Designing a minibinder for the G domain of rat GTP-binding protein 4

The target is the OBG-type G domain of GTP-binding protein 4 from Rattus norvegicus.

Target sequence: RTLLLCGYPNVGKSSFINKVTRADVDVQPYAFTTKSLFVGHVDYKYLRWQVVDTPGILDHPLEDRNTIEMQAITALAHLRAAVLYVMDLSEQCGHGLKEQLGLFQNIRPLFINKPLIVVASKCEVKRIAELSEEDQKIFLDLQAEGFPVIETSTLTEEGVIQVKTEACDRLL

Starting binder: GILFDEPSVKENDDYYEIRLEYDGDEVDLDDEEDVEEIRNTAKNIHKVLKKMNKKLGDYDLKIYKEDGKVYAVMKIYKKKQ

This is the structural model for those sequences.
Amino acid sequence: RTLLLCGYPNVGKSSFINKVTRADVDVQPYAFTTKSLFVGHVDYKYLRWQVVDTPGILDHPLEDRNTIEMQAITALAHLRAAVLYVMDLSEQCGHGLKEQLGLFQNIRPLFINKPLIVVASKCEVKRIAELSEEDQKIFLDLQAEGFPVIETSTLTEEGVIQVKTEACDRLL
Amino acid sequence: GILFDEPSVKENDDYYEIRLEYDGDEVDLDDEEDVEEIRNTAKNIHKVLKKMNKKLGDYDLKIYKEDGKVYAVMKIYKKKQ
Repeated sequence: RTLLLCGYPNVGKSSFINKVTRADVDVQPYAFTTKSLFVGHVDYKYLRWQVVDTPGILDHPLEDRNTIEMQAITALAHLRAAVLYVMDLSEQCGHGLKEQLGLFQNIRPLFINKPLIVVASKCEVKRIAELSEEDQKIFLDLQAEGFPVIETSTLTEEGVIQVKTEACDRLL
Repeated sequence: GILFDEPSVKENDDYYEIRLEYDGDEVDLDDEEDVEEIRNTAKNIHKVLKKMNKKLGDYDLKIYKEDGKVYAVMKIYKKKQ
């Protein structure tokens, strides 16, 4: 049972995994790539869950015909997981919310048969309600498509447990 | 650790071959919903891979059962450029 973290770099994925696993995180090589997996564990409903971050795999376009990259993508598509797509409300990651939505739409077909939760991170800096009407619509549209949207802060711990329980319950 | 049952990817001159393995207890080839789920998974993998590598073309899919396991084998053809 796996929770898979996705999103641009610096949206708060590493902070989330550290908080939900209480900083019990291993770095593991991905078997056939130079990329690393950040793997934490959390117990929920008498099961050991893996919380996985895969930086450098789903956060940029790949132009290479490399079989290693194709294996990684295919393995992630085949993985039994709930997906946590992290969007940085503060835009401190260096990408605007429209750009972050663009990445979501590009990788979304990979996860069509997986439960997916939109994690609206860094809510201590900026709330969805404080966004422009245009940016608020991004999240309203995601909710209308059936994706839960949960505001989180790894600083205050707001929403972190809620995301964990929602994702785990939807995968069970 | 997190070791998936990883699909295999092999490169040939004109195409890539991707092999997906399913546990025979989890998939019934006589159930149209199970087969359609495999087809949709292959379609979605292809769609994502094409966005990441513009040199990939169309694909063929073969689904079969062997030794209590179900295999889905994709051939993704290379574009001629």

Every structure and binding outcome here is a computational prediction, not a measurement.

1. The first candidate changes the binder's valine 9 to alanine and valine 48 to leucine, and it is predicted to bind worse. In the baseline, the best design so far, Val9 rests against the target's Thr67, Met70 and Gln71, and Val48 against its Pro109 and Leu110. The candidate cannot be placed reliably. Alanine may leave a gap, or leucine may crowd a snug site.

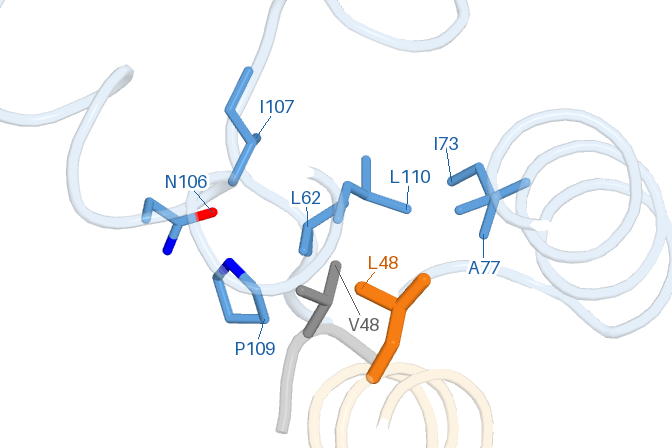
Valine 48 to leucine near the target's Pro109 and Leu110, with the old side chain gray, the new one orange and target residues blue. Each close-up shows one of several predicted models, with close polar atoms joined by dashes; the text counts only contacts that most of the models share.

2. Leucine 20 to tyrosine, threonine 41 to isoleucine and leucine 49 to arginine are together predicted to be tolerated. Tyr20 keeps the target's His78 and adds Leu79, while Ile41 also reaches His78. Arg49 trades packing on the target's Met70 and Ile73 for a hydrogen bond to Thr74. The binder shifts and loses contacts at its Pro7 and Tyr22, so gains and losses may cancel. The baseline stays.

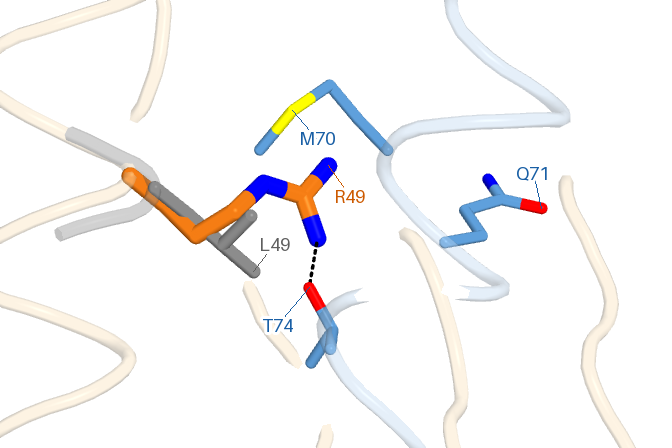
Leucine 49 to arginine near the target's Met70, Gln71 and Thr74, with the old binder laid onto the new pose.

3. With glutamate 11 to arginine and tyrosine 16 to phenylalanine, predicted binding is about the same, and neither mutation is kept. Phe16 covers the target's Thr67 and Met70 as tyrosine does, suggesting that the hydroxyl is dispensable. Glu11 only grazes the target's Thr67, and Arg11 brings a like charge near its Arg65 without evident net cost.

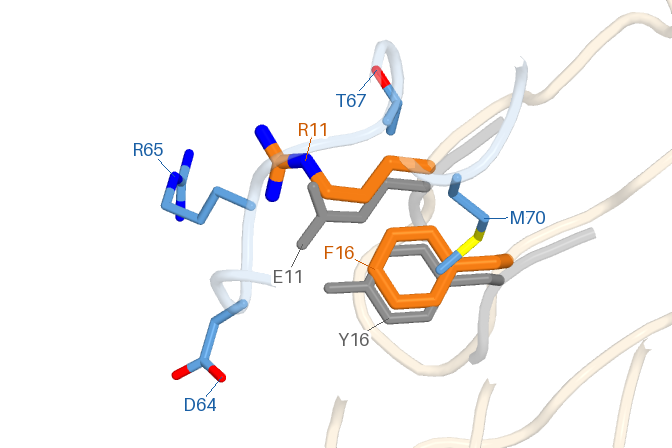
Tyrosine 16 to phenylalanine and glutamate 11 to arginine near the target's Arg65, Thr67 and Met70.

4. Next come glutamate 6 to alanine, glutamate 11 to arginine and glutamate 37 to alanine, a set predicted to be tolerated. Ala6 still touches the target's Phe32, Arg11 now leans on Thr67, and Ala37 gives up a marginal contact with Asn113. None of these acids seems essential here, but the baseline is unchanged.

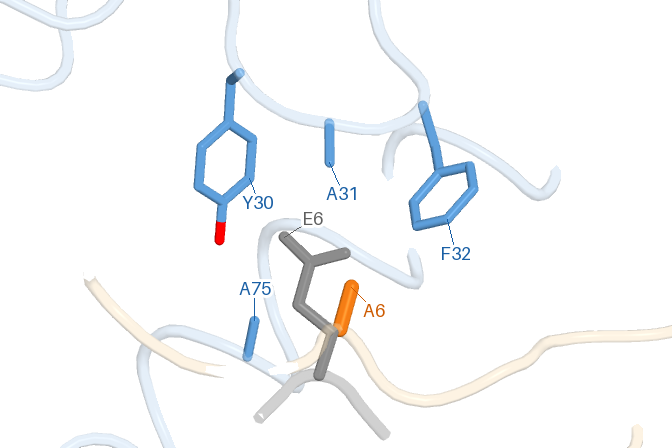
Glutamate 6 to alanine near the target's Phe32 and Ala75.

5. Combining asparagine 44 to tyrosine, leucine 49 to asparagine and leucine 56 to isoleucine is predicted to be damaging. In the baseline, Asn44 hydrogen-bonds to the backbone of the target's Pro109, Leu49 lies against Met70 and Ile73, and Leu56 brushes Met70. No dependable binding arrangement emerges. A bulky ring could disrupt the hydrogen bond, and a short amide may suit the nonpolar patch poorly.

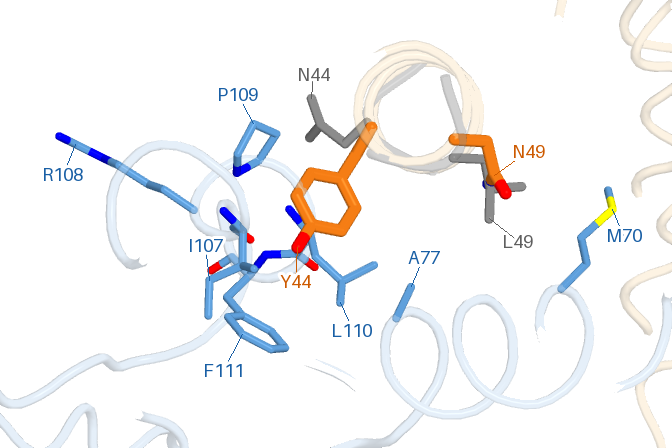
Asparagine 44 to tyrosine and leucine 49 to asparagine near the target's Pro109 and Met70, overlaid on the earlier pose.

6. A candidate carrying threonine 41 to asparagine and isoleucine 45 to asparagine is predicted to bind worse. Thr41 hardly meets the target's Asn113, but Ile45 sits against its Thr74 and Ala77. The new position of the binder is uncertain. Burying a polar amide at 45 is a plausible cause, although the pair does not isolate it.

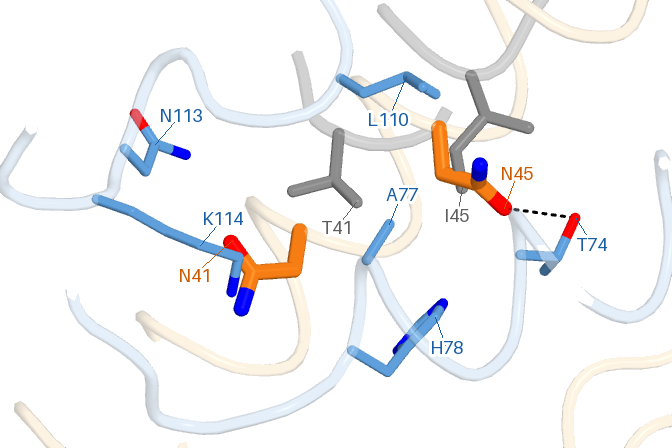
Isoleucine 45 and threonine 41, each to asparagine, near the target's Thr74, Ala77 and Asn113.

7. Valine 48 to arginine with methionine 52 to leucine is also predicted to be damaging, and leaves no trustworthy complex. Baseline Met52 packs against the target's Leu62 and Ile73 and makes backbone hydrogen bonds with Leu62 and Glu63. Branched leucine might disturb that fit, while arginine puts a large charged group where Val48 meets the target's nonpolar Pro109 and Leu110.

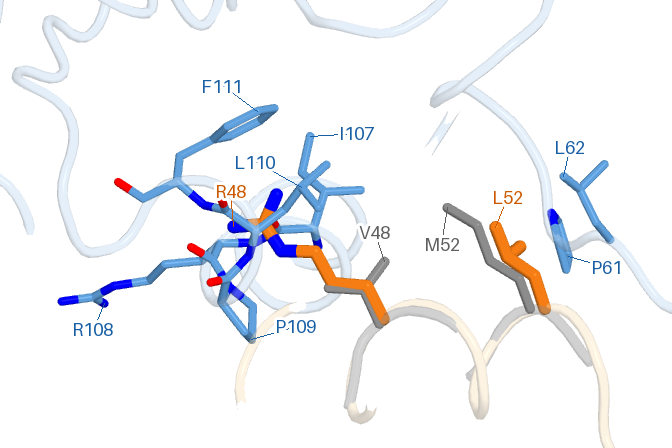
Methionine 52 to leucine and valine 48 to arginine near the target's Leu62, Pro109 and Leu110, overlaid on the earlier pose.

8. After glutamate 6 to arginine and tyrosine 16 to lysine, the binder is predicted to bind worse. The original residues contact the target's Phe32 and its Thr67 and Met70, respectively, whereas the candidate has no well-defined placement. Lysine may be a poor partner for Met70, especially with the target's positive Arg65 nearby.

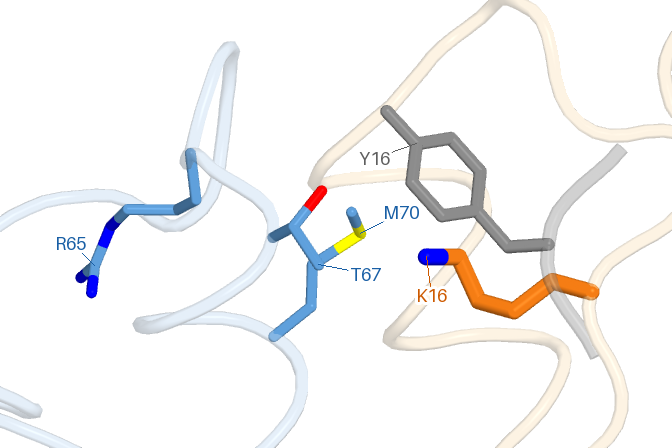
Tyrosine 16 to lysine near the target's Arg65, Thr67 and Met70.

9. Alanine 42 to leucine with lysine 47 to glutamate is predicted to be advantageous, and this becomes the baseline. Neither residue at 42 touches the target consistently, and Glu47 meets its Pro109 as lysine does. The binder's Ile18 even loses the target's Thr74, and Asn44 loses Ile112. The contacts do not explain the gain; leucine might steady the binder's helix, or the charge reversal might help.

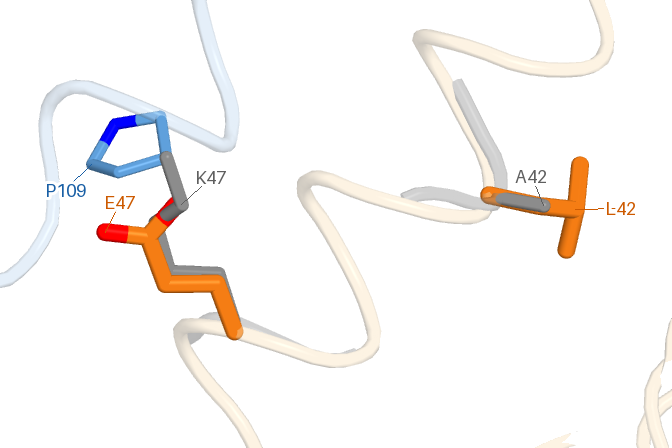
Lysine 47 to glutamate and alanine 42 to leucine, with the target's Pro109.

10. Now glutamate 11 becomes histidine, tyrosine 16 valine and isoleucine 45 valine, and the candidate is predicted to bind far better. His11 lies against the target's Arg65 and Met70, while Val16 only skims Met70. Val45 keeps the target's Thr74 but releases Ala77. The binder shifts: its Tyr22 gains a hydrogen bond to the target's His78, Leu3 moves from Leu79 to that histidine, and Phe4 and Leu20 lose contacts. Smaller side chains may let it settle more comfortably. All three mutations enter the baseline.

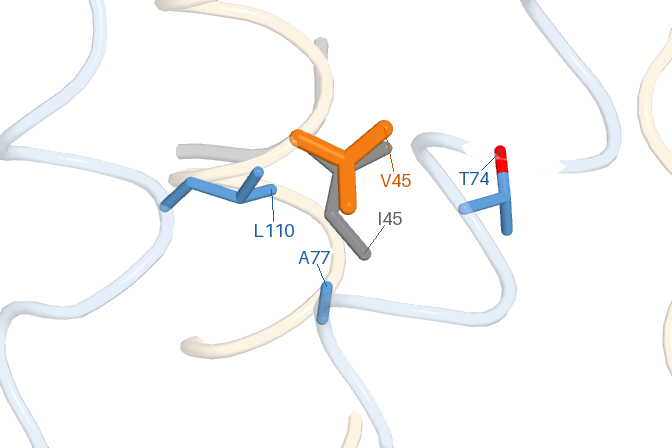
Isoleucine 45 to valine near the target's Thr74, Ala77 and Leu110.

11. Glutamate 6 to leucine and asparagine 53 to methionine are together predicted to be highly damaging. Leu6 leaves the target's Phe32 and just grazes Ala75. Met53 packs on the target's Leu62 and Met70, which asparagine only brushes, but the binder's Leu3, His11 and Lys51 lose their contacts with His78, Met70 and Asn106. Added local packing apparently cannot offset losses across the interface.

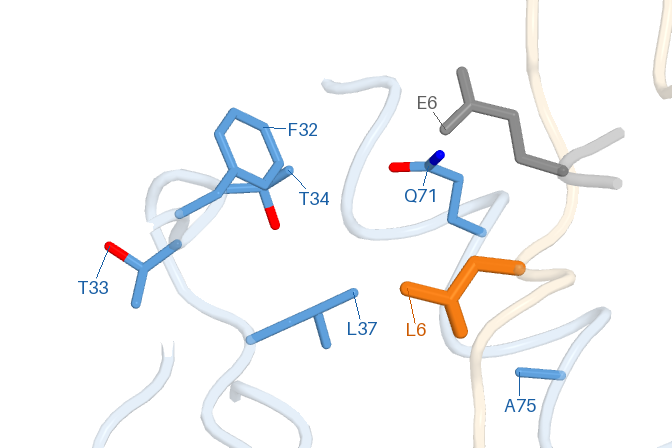
Glutamate 6 to leucine near the target's Phe32 and Ala75.

12. With histidine 11 to glutamate, leucine 42 to alanine and glutamate 47 to lysine, the design is predicted to bind far worse. Glu11 forms a salt bridge with the target's Arg65 but loses Met70, Ala42 drops faint contacts with Thr74 and His78, and Lys47 stays on Pro109. Some packing returns elsewhere, yet the binder's Asn44 loses its hydrogen bond and Val45 leaves the target's Thr74. Valines 16 and 45 therefore seem insufficient without at least one of the reverted mutations.

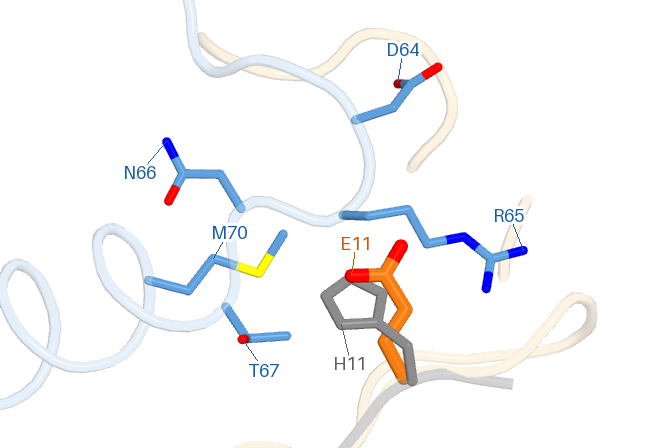
Histidine 11 to glutamate near the target's Arg65 and Met70.

13. Valine 45 to phenylalanine, leucine 49 to aspartate and lysine 51 to isoleucine are predicted to be severely damaging, with no reliable placement. In the baseline, Val45 and Leu49 meet the target's Thr74 and Ile73, and Lys51 hydrogen-bonds to its Gln105 backbone. Crowding, a buried acid and the loss of lysine's amine could each contribute.

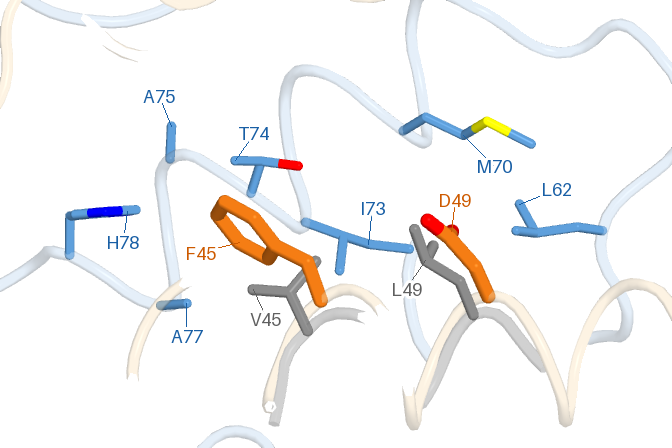
Leucine 49 to aspartate and valine 45 to phenylalanine near the target's Ile73 and Thr74, overlaid on the earlier pose.

14. Changing leucine 3 to alanine, glutamate 6 to glutamine and glutamate 47 to methionine gives a candidate predicted to bind worse. Gln6 and Met47 keep the target's Phe32 and Pro109. Ala3 loses its His78, although the binder's Phe4 moves in there. The cost may lie in the shortened leucine or the two lost negative charges; the contacts do not settle it.

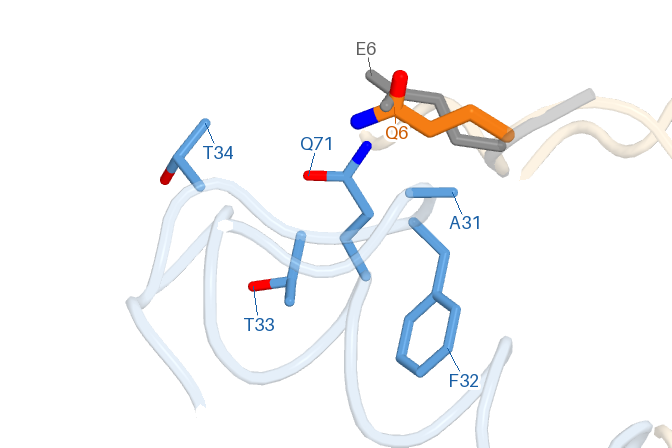
Glutamate 6 to glutamine near the target's Phe32 and Gln71.

15. Valine 9 to methionine, leucine 42 to isoleucine and leucine 49 to alanine yield a binder predicted to bind much worse, with an unresolved position on the target. Methionine may overfill the site Val9 occupies among the target's Thr67, Met70 and Gln71, and alanine may not reach Ile73 as Leu49 does. Leu42 has little target contact, but isoleucine is less favorable in a helix.

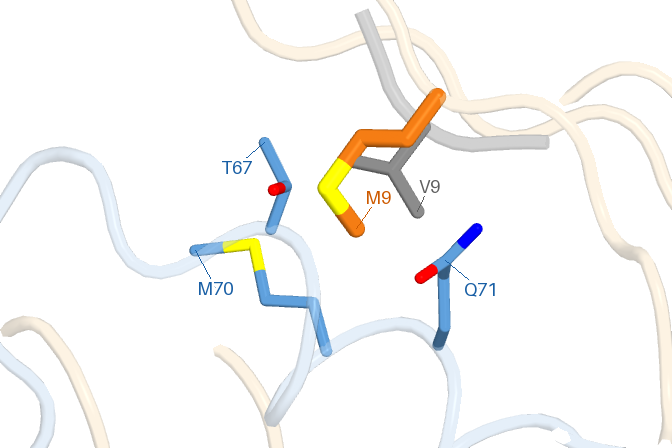
Valine 9 to methionine near the target's Thr67, Met70 and Gln71, overlaid on the earlier pose.

The best design is candidate 10, carrying His11, Val16, Leu42, Val45 and Glu47. Its interface is modelled with confidence, and it is predicted to bind far better than the starting binder.

Final binder: GILFDEPSVKHNDDYVEIRLEYDGDEVDLDDEEDVEEIRNTLKNVHEVLKKMNKKLGDYDLKIYKEDGKVYAVMKIYKKKQ

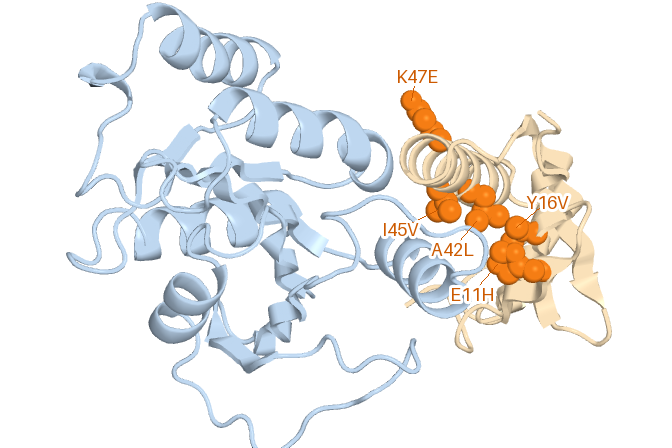
The final complex, with the target pale blue, the binder pale orange and side chains that differ from the start as orange spheres.

What does this target want? Since mutations always come in groups, preferences at single positions remain inferences. The predictions favor closely fitted nonpolar side chains along the target's helix from Thr67 to His78: the binder's Val9 against Thr67, Met70 and Gln71, Val45 against Thr74, and Leu49 and Met52 against Ile73. The binder's Val48 similarly covers the target's Pro109 and Leu110.

Around this core, the predictions favor hydrogen-bonding groups: the binder's Asn44 and Lys51 for the backbone of the target's Pro109 and Gln105, and its Tyr22 for His78. They also favor the binder's His11 against the target's Arg65 and Met70, accompanied by Val16, Leu42 and Glu47, and keeping Leu3 and Glu6 against the target's His78 and Phe32.

They argue against resizing the binder's valines 9 and 48, against bulky or polar residues at 45, and against short residues at 49, where long arginine is tolerated in one combination. Nor do they favor an extra salt bridge or nonpolar contact when it comes at the expense of the fit elsewhere.